# Nanobody replacements at a Robiginitalea adenyltransferase interface

The starting design was a nanobody lying across several strands and an adjoining loop of nicotinic acid mononucleotide adenyltransferase from Robiginitalea. All structures and outcomes were computed, and none was checked by experiment.

Target: MKRLILILLIVPGLMLAQQKRDAKLLEDENLIQAVYYHPNGEISQVGTFNLQGQLHGDWISYSENGEKLSMGSYLNGEKDGKWFFWDKGILREVDYEKNLIASVQEWKEGTRLAVNR

Starting nanobody: QVQLVESGGGLVRTGGSLRLSCAASGSISSFSWMKWYRQAPGLQREWIATILDDDIITYASSVEGRFTGSRENEETVYLYLNNLEPEDTAVYYCEVLVDLLGETYWGQGTQVTVSS

Co-folded model of the target and the binder:
Amino acid sequence: MKRLILILLIVPGLMLAQQKRDAKLLEDENLIQAVYYHPNGEISQVGTFNLQGQLHGDWISYSENGEKLSMGSYLNGEKDGKWFFWDKGILREVDYEKNLIASVQEWKEGTRLAVNR
Amino acid sequence: QVQLVESGGGLVRTGGSLRLSCAASGSISSFSWMKWYRQAPGLQREWIATILDDDIITYASSVEGRFTGSRENEETVYLYLNNLEPEDTAVYYCEVLVDLLGETYWGQGTQVTVSS
């Protein structure tokens, strides 16, 4: 009698390659949690939306190699508070007020390069 | 570039039903949520529903229980309007979040008119 083991040889990687995001409603928090993926399957962005689908709460983005590219918060669709951007060895700190840049600092290897408003 | 086309609007009587659809197109594989809004004459645009996946859908309290969203695929969503009232008369708009860098796109809208 042939075993059903051959039926269980579904290729898991093929199923994962079709997935573009994972999402979950956090009812107690009135948030929609979402994880987005690069084509190679690595996480590209993680964060939340409010119930109206606006970007809301903490967000982190990553390169295809898992390196952090940006981190900060949204308030009802608008960047708010302190944000961090990493680009080619430079860390850019940006203070936002309703998507408007209030100040900018840049760092390289822990050394401040510039302060800009 | 992303284009959105809403369709399915029309004239219906009170208590009637319609199905609206929104189709997005473009060279994009990372559509996020698709939202429905409406705007009645003289009023501000009102959020109606947010559709991320078939099991992740939220509604404004004004339409909950009467309107139902669904998502056919990454590019297409529907809004089923049931038990329509004259107050539901509006232009219905679809919005999509395409890139988590904050780009959203809107359609031209589809008119729904509910007669007494």

Numbering is sequential along each chain, and residues belong to the binder unless marked as the target's. Lys35, Trp47, Thr50 and Thr58 held the target loop at Leu51 and Gln52, while Trp33 rested on target Phe49 and Gly53. Asp53 and Glu74 formed salt bridges with target Arg21. Each round modified the reference, the best design so far, and only improvements were carried forward.

## CDR2 and neighbouring CDR1

Round 1 tested p.Thr50Asp/p.Ile56Leu. Thr50 had hydrogen-bonded to the target loop's backbone, and Ile56 had touched target Ala23, Lys24, Leu25 and Ile32. In the model, the pair rendered the binder less sticky. No reliable pose emerged, possibly because a carboxylate suited that backbone poorly.

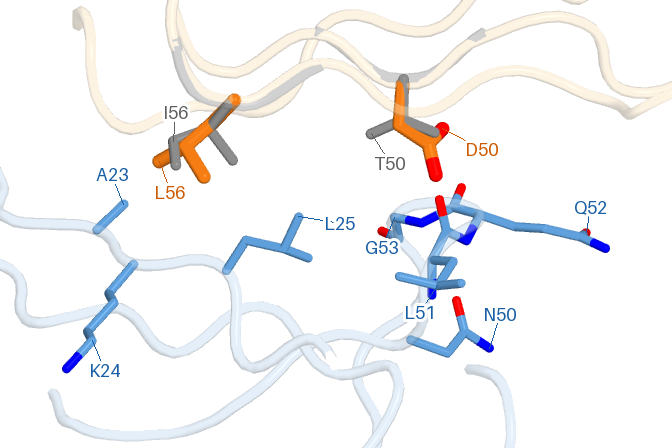
p.Thr50Asp/p.Ile56Leu on the earlier pose near target Leu25 and Gln52, with old side chains gray, new ones orange and target residues blue. Dashes in these pictures mark polar contacts in a single prediction; only those that persist from model to model count as bonds in the text.

Round 2 introduced p.Ser32Thr/p.Leu52Thr. Ser32 had grazed target Arg21, which Leu52 held through packing and a backbone hydrogen bond. According to the prediction, the binder became worse at holding the target. It could not be placed confidently, and the shorter, polar Thr52 may have offered too little packing.

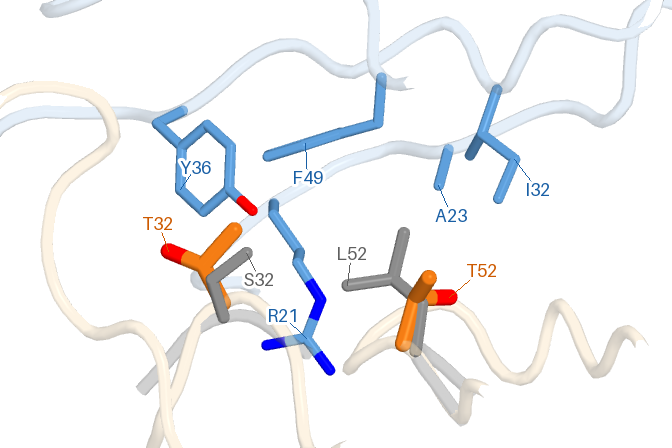
p.Ser32Thr/p.Leu52Thr on the earlier pose near target Arg21 and Ile32.

Round 3 combined p.Phe31Tyr/p.Ile56Leu. Phe31 had brushed target Arg21, and Ile56 had covered the patch around target Leu25. The computed verdict was neutral. Tyr31 lay along target Gln19 to Arg21 and Leu56 kept most of the patch, so wider contact brought no net benefit.

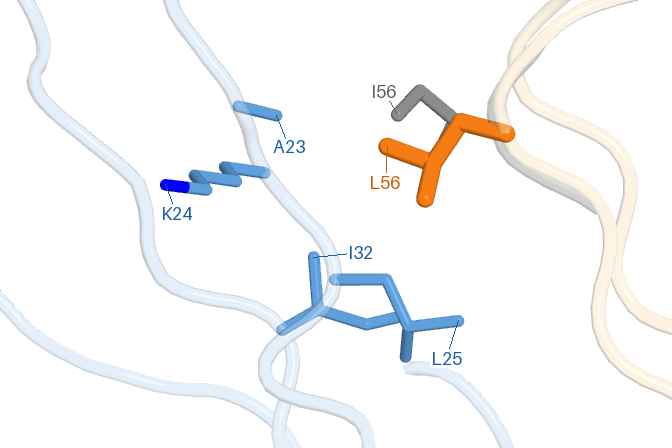
p.Ile56Leu beside target Ala23, Leu25 and Ile32, with the old binder laid onto the new pose.

In round 4, p.Ser29Thr/p.Leu52Tyr changed a serine without steady contact and the leucine against target Arg21. The modelled binder became less sticky. Its pose was uncertain, perhaps because an aromatic ring fitted poorly at position 52.

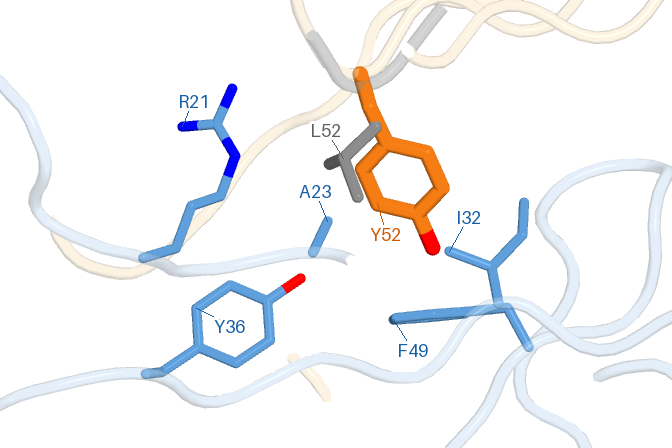
p.Leu52Tyr near target Arg21, Ile32 and Phe49.

## The face toward target Lys20 and Arg21

Round 5 tested p.Phe31Asp/p.Leu101Trp. Phe31 had only skimmed target Arg21, and Leu101 in CDR3 had no steady partner. The prediction made the binder better at holding the target, and it became the reference. Asp31 packed against target Arg21, Trp101 found no steady contact, and Leu52 lost its backbone hydrogen bond. An acid plausibly suited this basic patch, although neither replacement was tested alone.

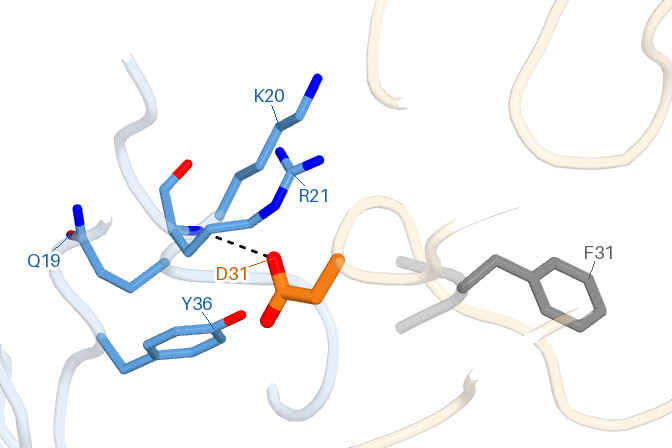
p.Phe31Asp beside target Lys20 and Arg21, with the old binder laid onto the new pose.

Round 6 applied p.Ser30Lys/p.Asp53Phe. Ser30 had touched target Lys20, and Asp53 had formed salt bridges with target Lys20 and Arg21. The computed verdict was a loss. Lys30 scarcely reached target Arg21 and Phe53 had no stable partner. Removing salt bridges while adding positive charge probably worked against this patch.

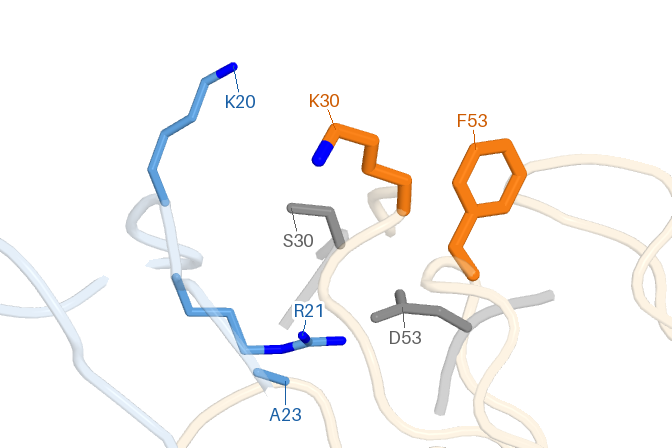
p.Ser30Lys/p.Asp53Phe near target Lys20 and Arg21.

Round 7 examined p.Asp31Asn/p.Thr58Gln. Asp31 had leaned on target Arg21, and Thr58 had hydrogen-bonded to the backbone of target Leu51. In the model, the binder was less sticky. Asn31 bonded to the backbone of target Arg21, while Gln58 touched target Leu25 and Leu51 without threonine's hydrogen bond. Losing that bond or the negative charge may have been responsible.

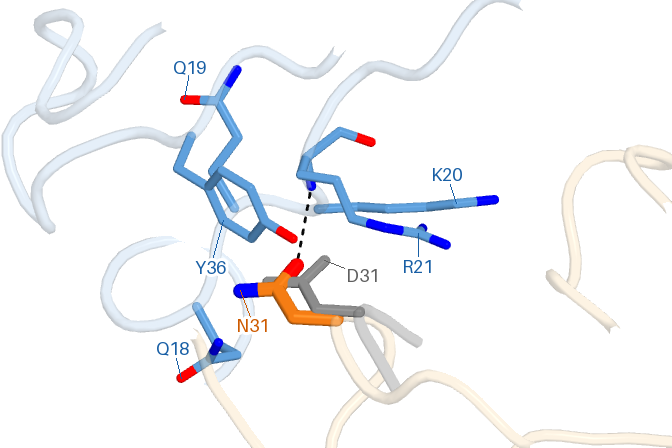
p.Asp31Asn near target Arg21 and Tyr36.

Round 8 introduced p.Ser30Tyr/p.Leu100Lys. Ser30 had met target Lys20, and Leu100 had met target Tyr36, Phe49 and Trp59. The predicted hold was no better or worse. Both positions kept their partners, suggesting that lysine's aliphatic stem could stand in for leucine.

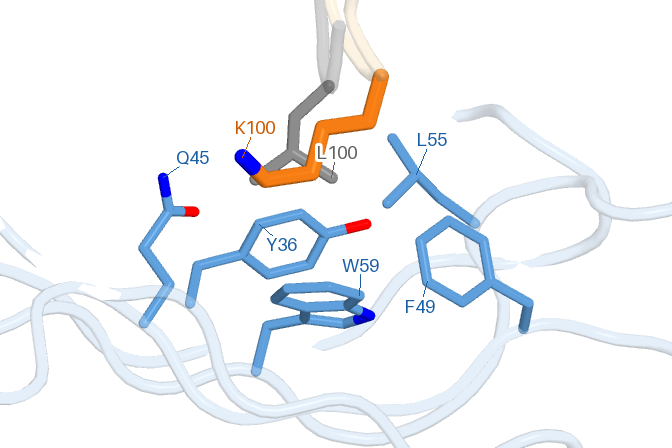
p.Leu100Lys among target Tyr36, Phe49 and Trp59.

## The target loop and its surroundings

Round 9 tested p.Thr50Arg/p.Leu52Glu. Thr50 had bonded to the backbone of target Leu51 and Gln52, and Leu52 had rested on target Arg21. The computed verdict was a large loss, with no dependable pose. Crowding by arginine, or burial of either charge, was a possible cause.

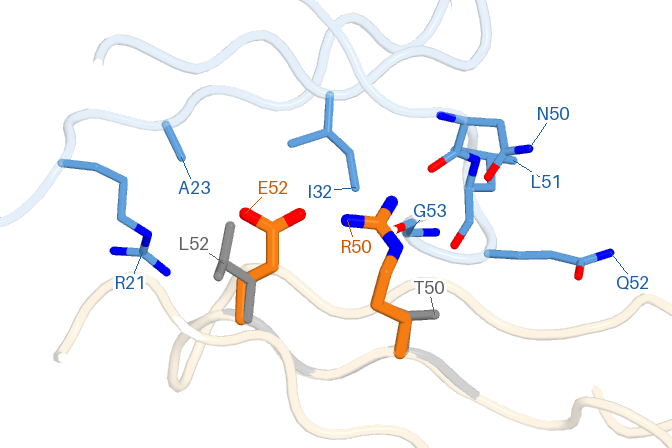
p.Thr50Arg/p.Leu52Glu on the earlier pose near target Arg21 and Gln52.

Round 10 applied p.Lys35Ser/p.Thr58Gly. The old residues had hydrogen-bonded to the backbone of target Gln52 and Leu51, respectively. The modelled binder became far less sticky and could not be positioned reliably. The shortened residues probably could no longer reach the loop.

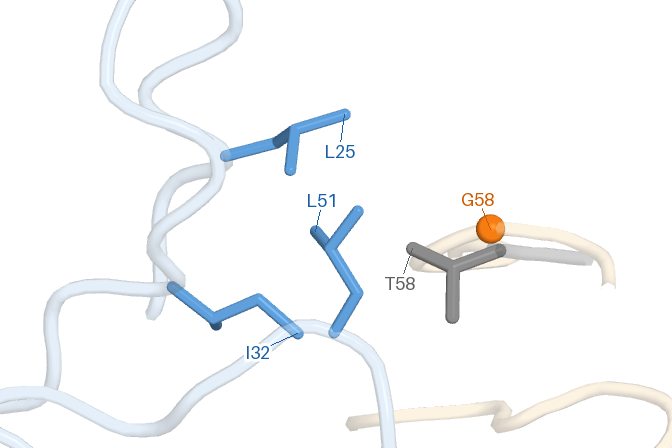
p.Thr58Gly on the earlier pose near target Leu25 and Leu51.

In round 11, p.Ser30Ala/p.Asp53Glu altered the serine against target Lys20 and the acid bridging target Lys20 and Arg21. According to the prediction, the binder held the target about equally well. Ala30 added a backbone hydrogen bond to target Arg21, and Glu53 kept both salt bridges, so either acid apparently served.

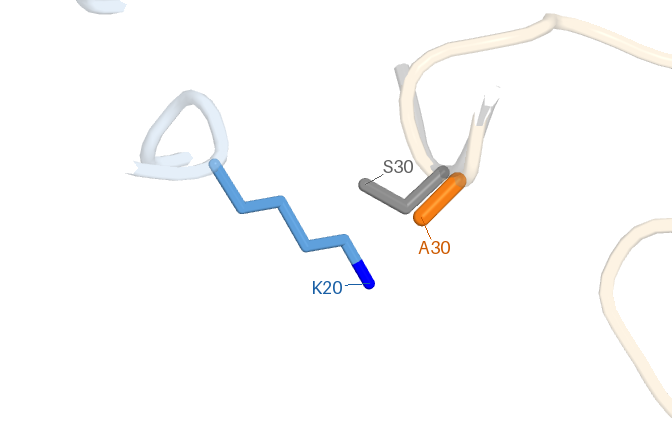
p.Ser30Ala beside target Lys20.

Round 12 combined p.Thr50Leu/p.Leu97Glu. Thr50 had bonded to the target loop, whereas Leu97 had no consistent contact. The computed verdict was a gain, and the variant became the reference. Leu50 lightly touched target Ile32 and the loop, Glu97 grazed target Gly53, and Asp31 reached target Lys20. These contacts did not clearly explain the gain, but Thr50's hydrogen bonds appeared dispensable.

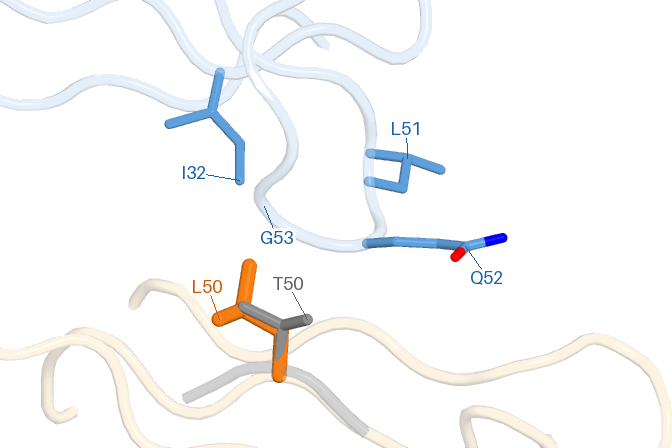
p.Thr50Leu near target Ile32, Leu51 and Gln52.

Round 13 examined p.Ser30Gly/p.Leu50Ala. Ser30 had touched target Lys20, and Leu50 had skimmed the target loop. The modelled binder was no more or less sticky. Gly30 made only faint contact, Ala50 packed against target Gln52, and Lys35 and Trp101 gained hydrogen bonds to target Gly53 and Tyr74, respectively. Position 50 seemed to accept uncharged side chains of different sizes.

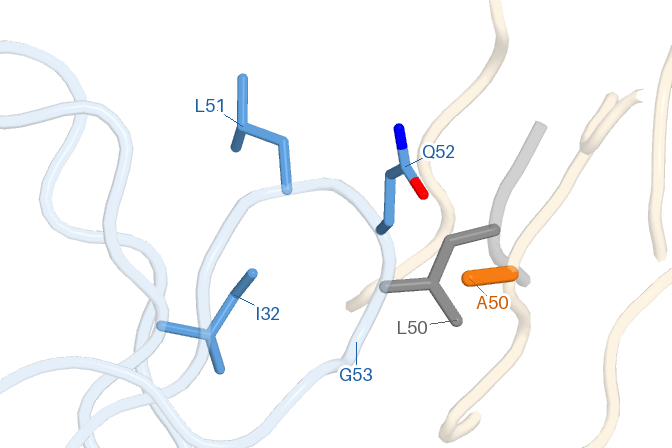
p.Leu50Ala near target Gln52 and Gly53.

## The CDRs along the target strands

Round 14 tested p.Asp31Ser/p.Trp101Phe. In this reference, Asp31 had a salt bridge with target Arg21, and Trp101 touched target Gln45. The predicted hold was essentially unchanged. Ser31 made a backbone hydrogen bond to target Arg21 and Phe101 met target Gln45 and Leu55, perhaps offsetting the lost bridge.

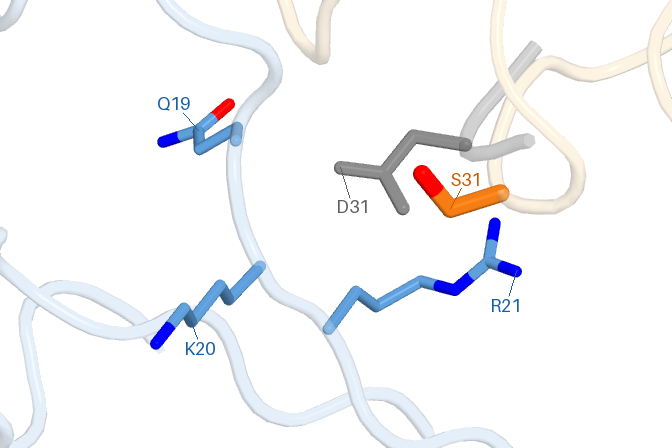
p.Asp31Ser beside target Lys20 and Arg21.

Round 15 introduced p.Asp31Asn/p.Asp53Ile. The two acids had paired with target Arg21 and Lys20, respectively. The computed verdict was neutral. Asn31 bonded to the backbone of target Arg21, and Ile53 made little contact. Asp54 took over both salt bridges, a likely compensation not seen in round 6.

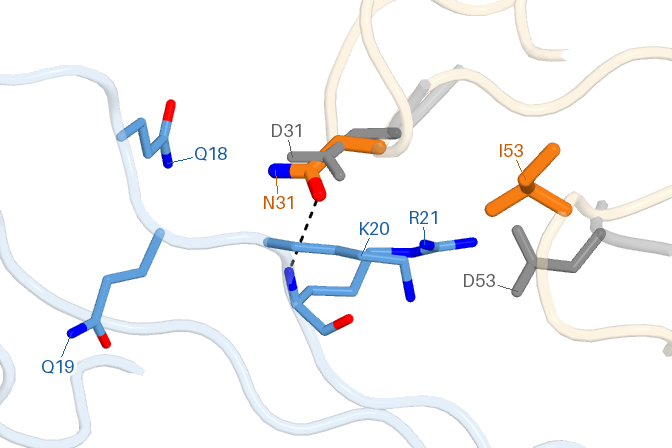
p.Asp31Asn/p.Asp53Ile near target Lys20 and Arg21.

Round 16 applied p.Met34Phe/p.Ile56Thr. Met34 had no steady target contact, and Ile56 had touched target Ala23, Lys24 and Ile32. In the model, the pair rendered the binder stickier, making it the reference. The pose shifted: Thr56 and Thr58 met target Leu25, Leu52 met target Ile32 and Trp33 met target Arg21, while Ser30 and Asp31 lost packing. Phe34 stayed off the target, so any contribution from it was probably indirect.

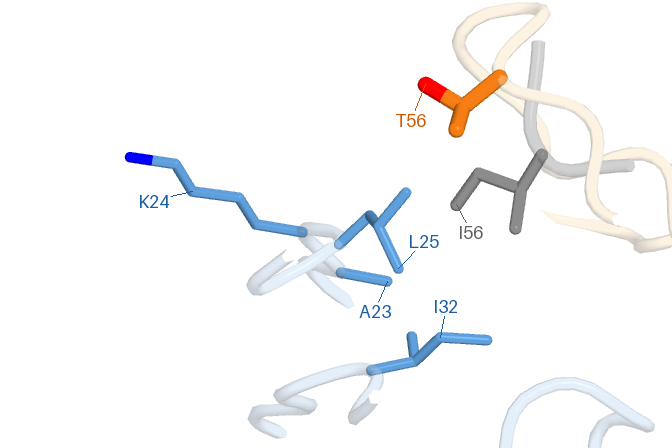
p.Ile56Thr near target Ala23, Leu25 and Ile32.

Round 17 examined p.Trp33Thr/p.Asp99Ser. Trp33 had spanned target Arg21, Ala23, Ile32 and Phe49, while Asp99 had no stable partner. According to the prediction, the binder became far worse at holding the target. No trustworthy pose remained, most likely because threonine could not cover the surface beneath the indole ring.

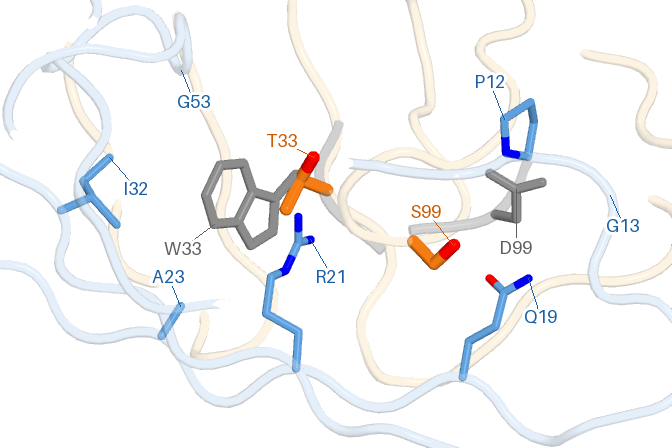
p.Trp33Thr/p.Asp99Ser on the earlier pose near target Arg21, Ala23 and Ile32.

## The whole interface

The best design came from round 16 and was predicted to be far better than the start, with a confidently modelled interface. It carried p.Phe31Asp/p.Met34Phe/p.Thr50Leu/p.Ile56Thr/p.Leu97Glu/p.Leu101Trp.

Final nanobody: QVQLVESGGGLVRTGGSLRLSCAASGSISSDSWFKWYRQAPGLQREWIALILDDDTITYASSVEGRFTGSRENEETVYLYLNNLEPEDTAVYYCEVEVDLWGETYWGQGTQVTVSS

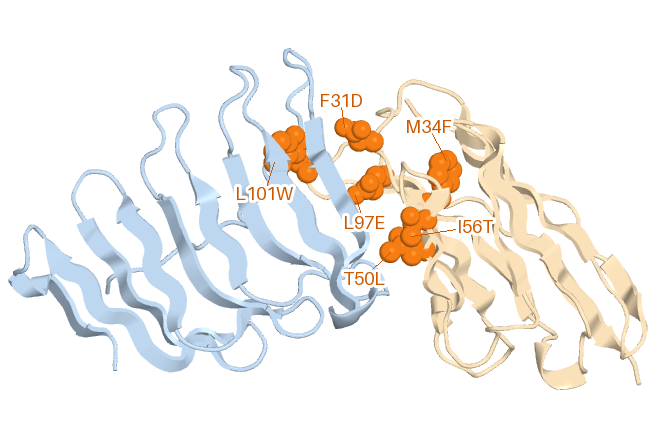
The final complex, with the target pale blue, the binder pale orange and side chains differing from the start as orange spheres.

The predictions favored a large aromatic residue at position 33 and leucine at 52 over the target strands, with Lys35 and Thr58 bonding to the target loop's backbone and Trp47 packed alongside. They also favored an acid within reach of the target's basic patch, a role finally filled by Glu97 at target Arg21. Thr56 covered target Leu25, and the bulky Leu100 and Trp101 engaged target Gln19 and Tyr36. Positions 30 and 31 accepted varied side chains, and position 50 accepted uncharged ones.

The models disfavored charge at 50, replacing Leu52, shrinking Trp33, removing the loop hydrogen bonds of Lys35 and Thr58, and adding positive charge near target Lys20 and Arg21 while removing an acid. Because every replacement came paired with another, these single-position preferences remained inferences.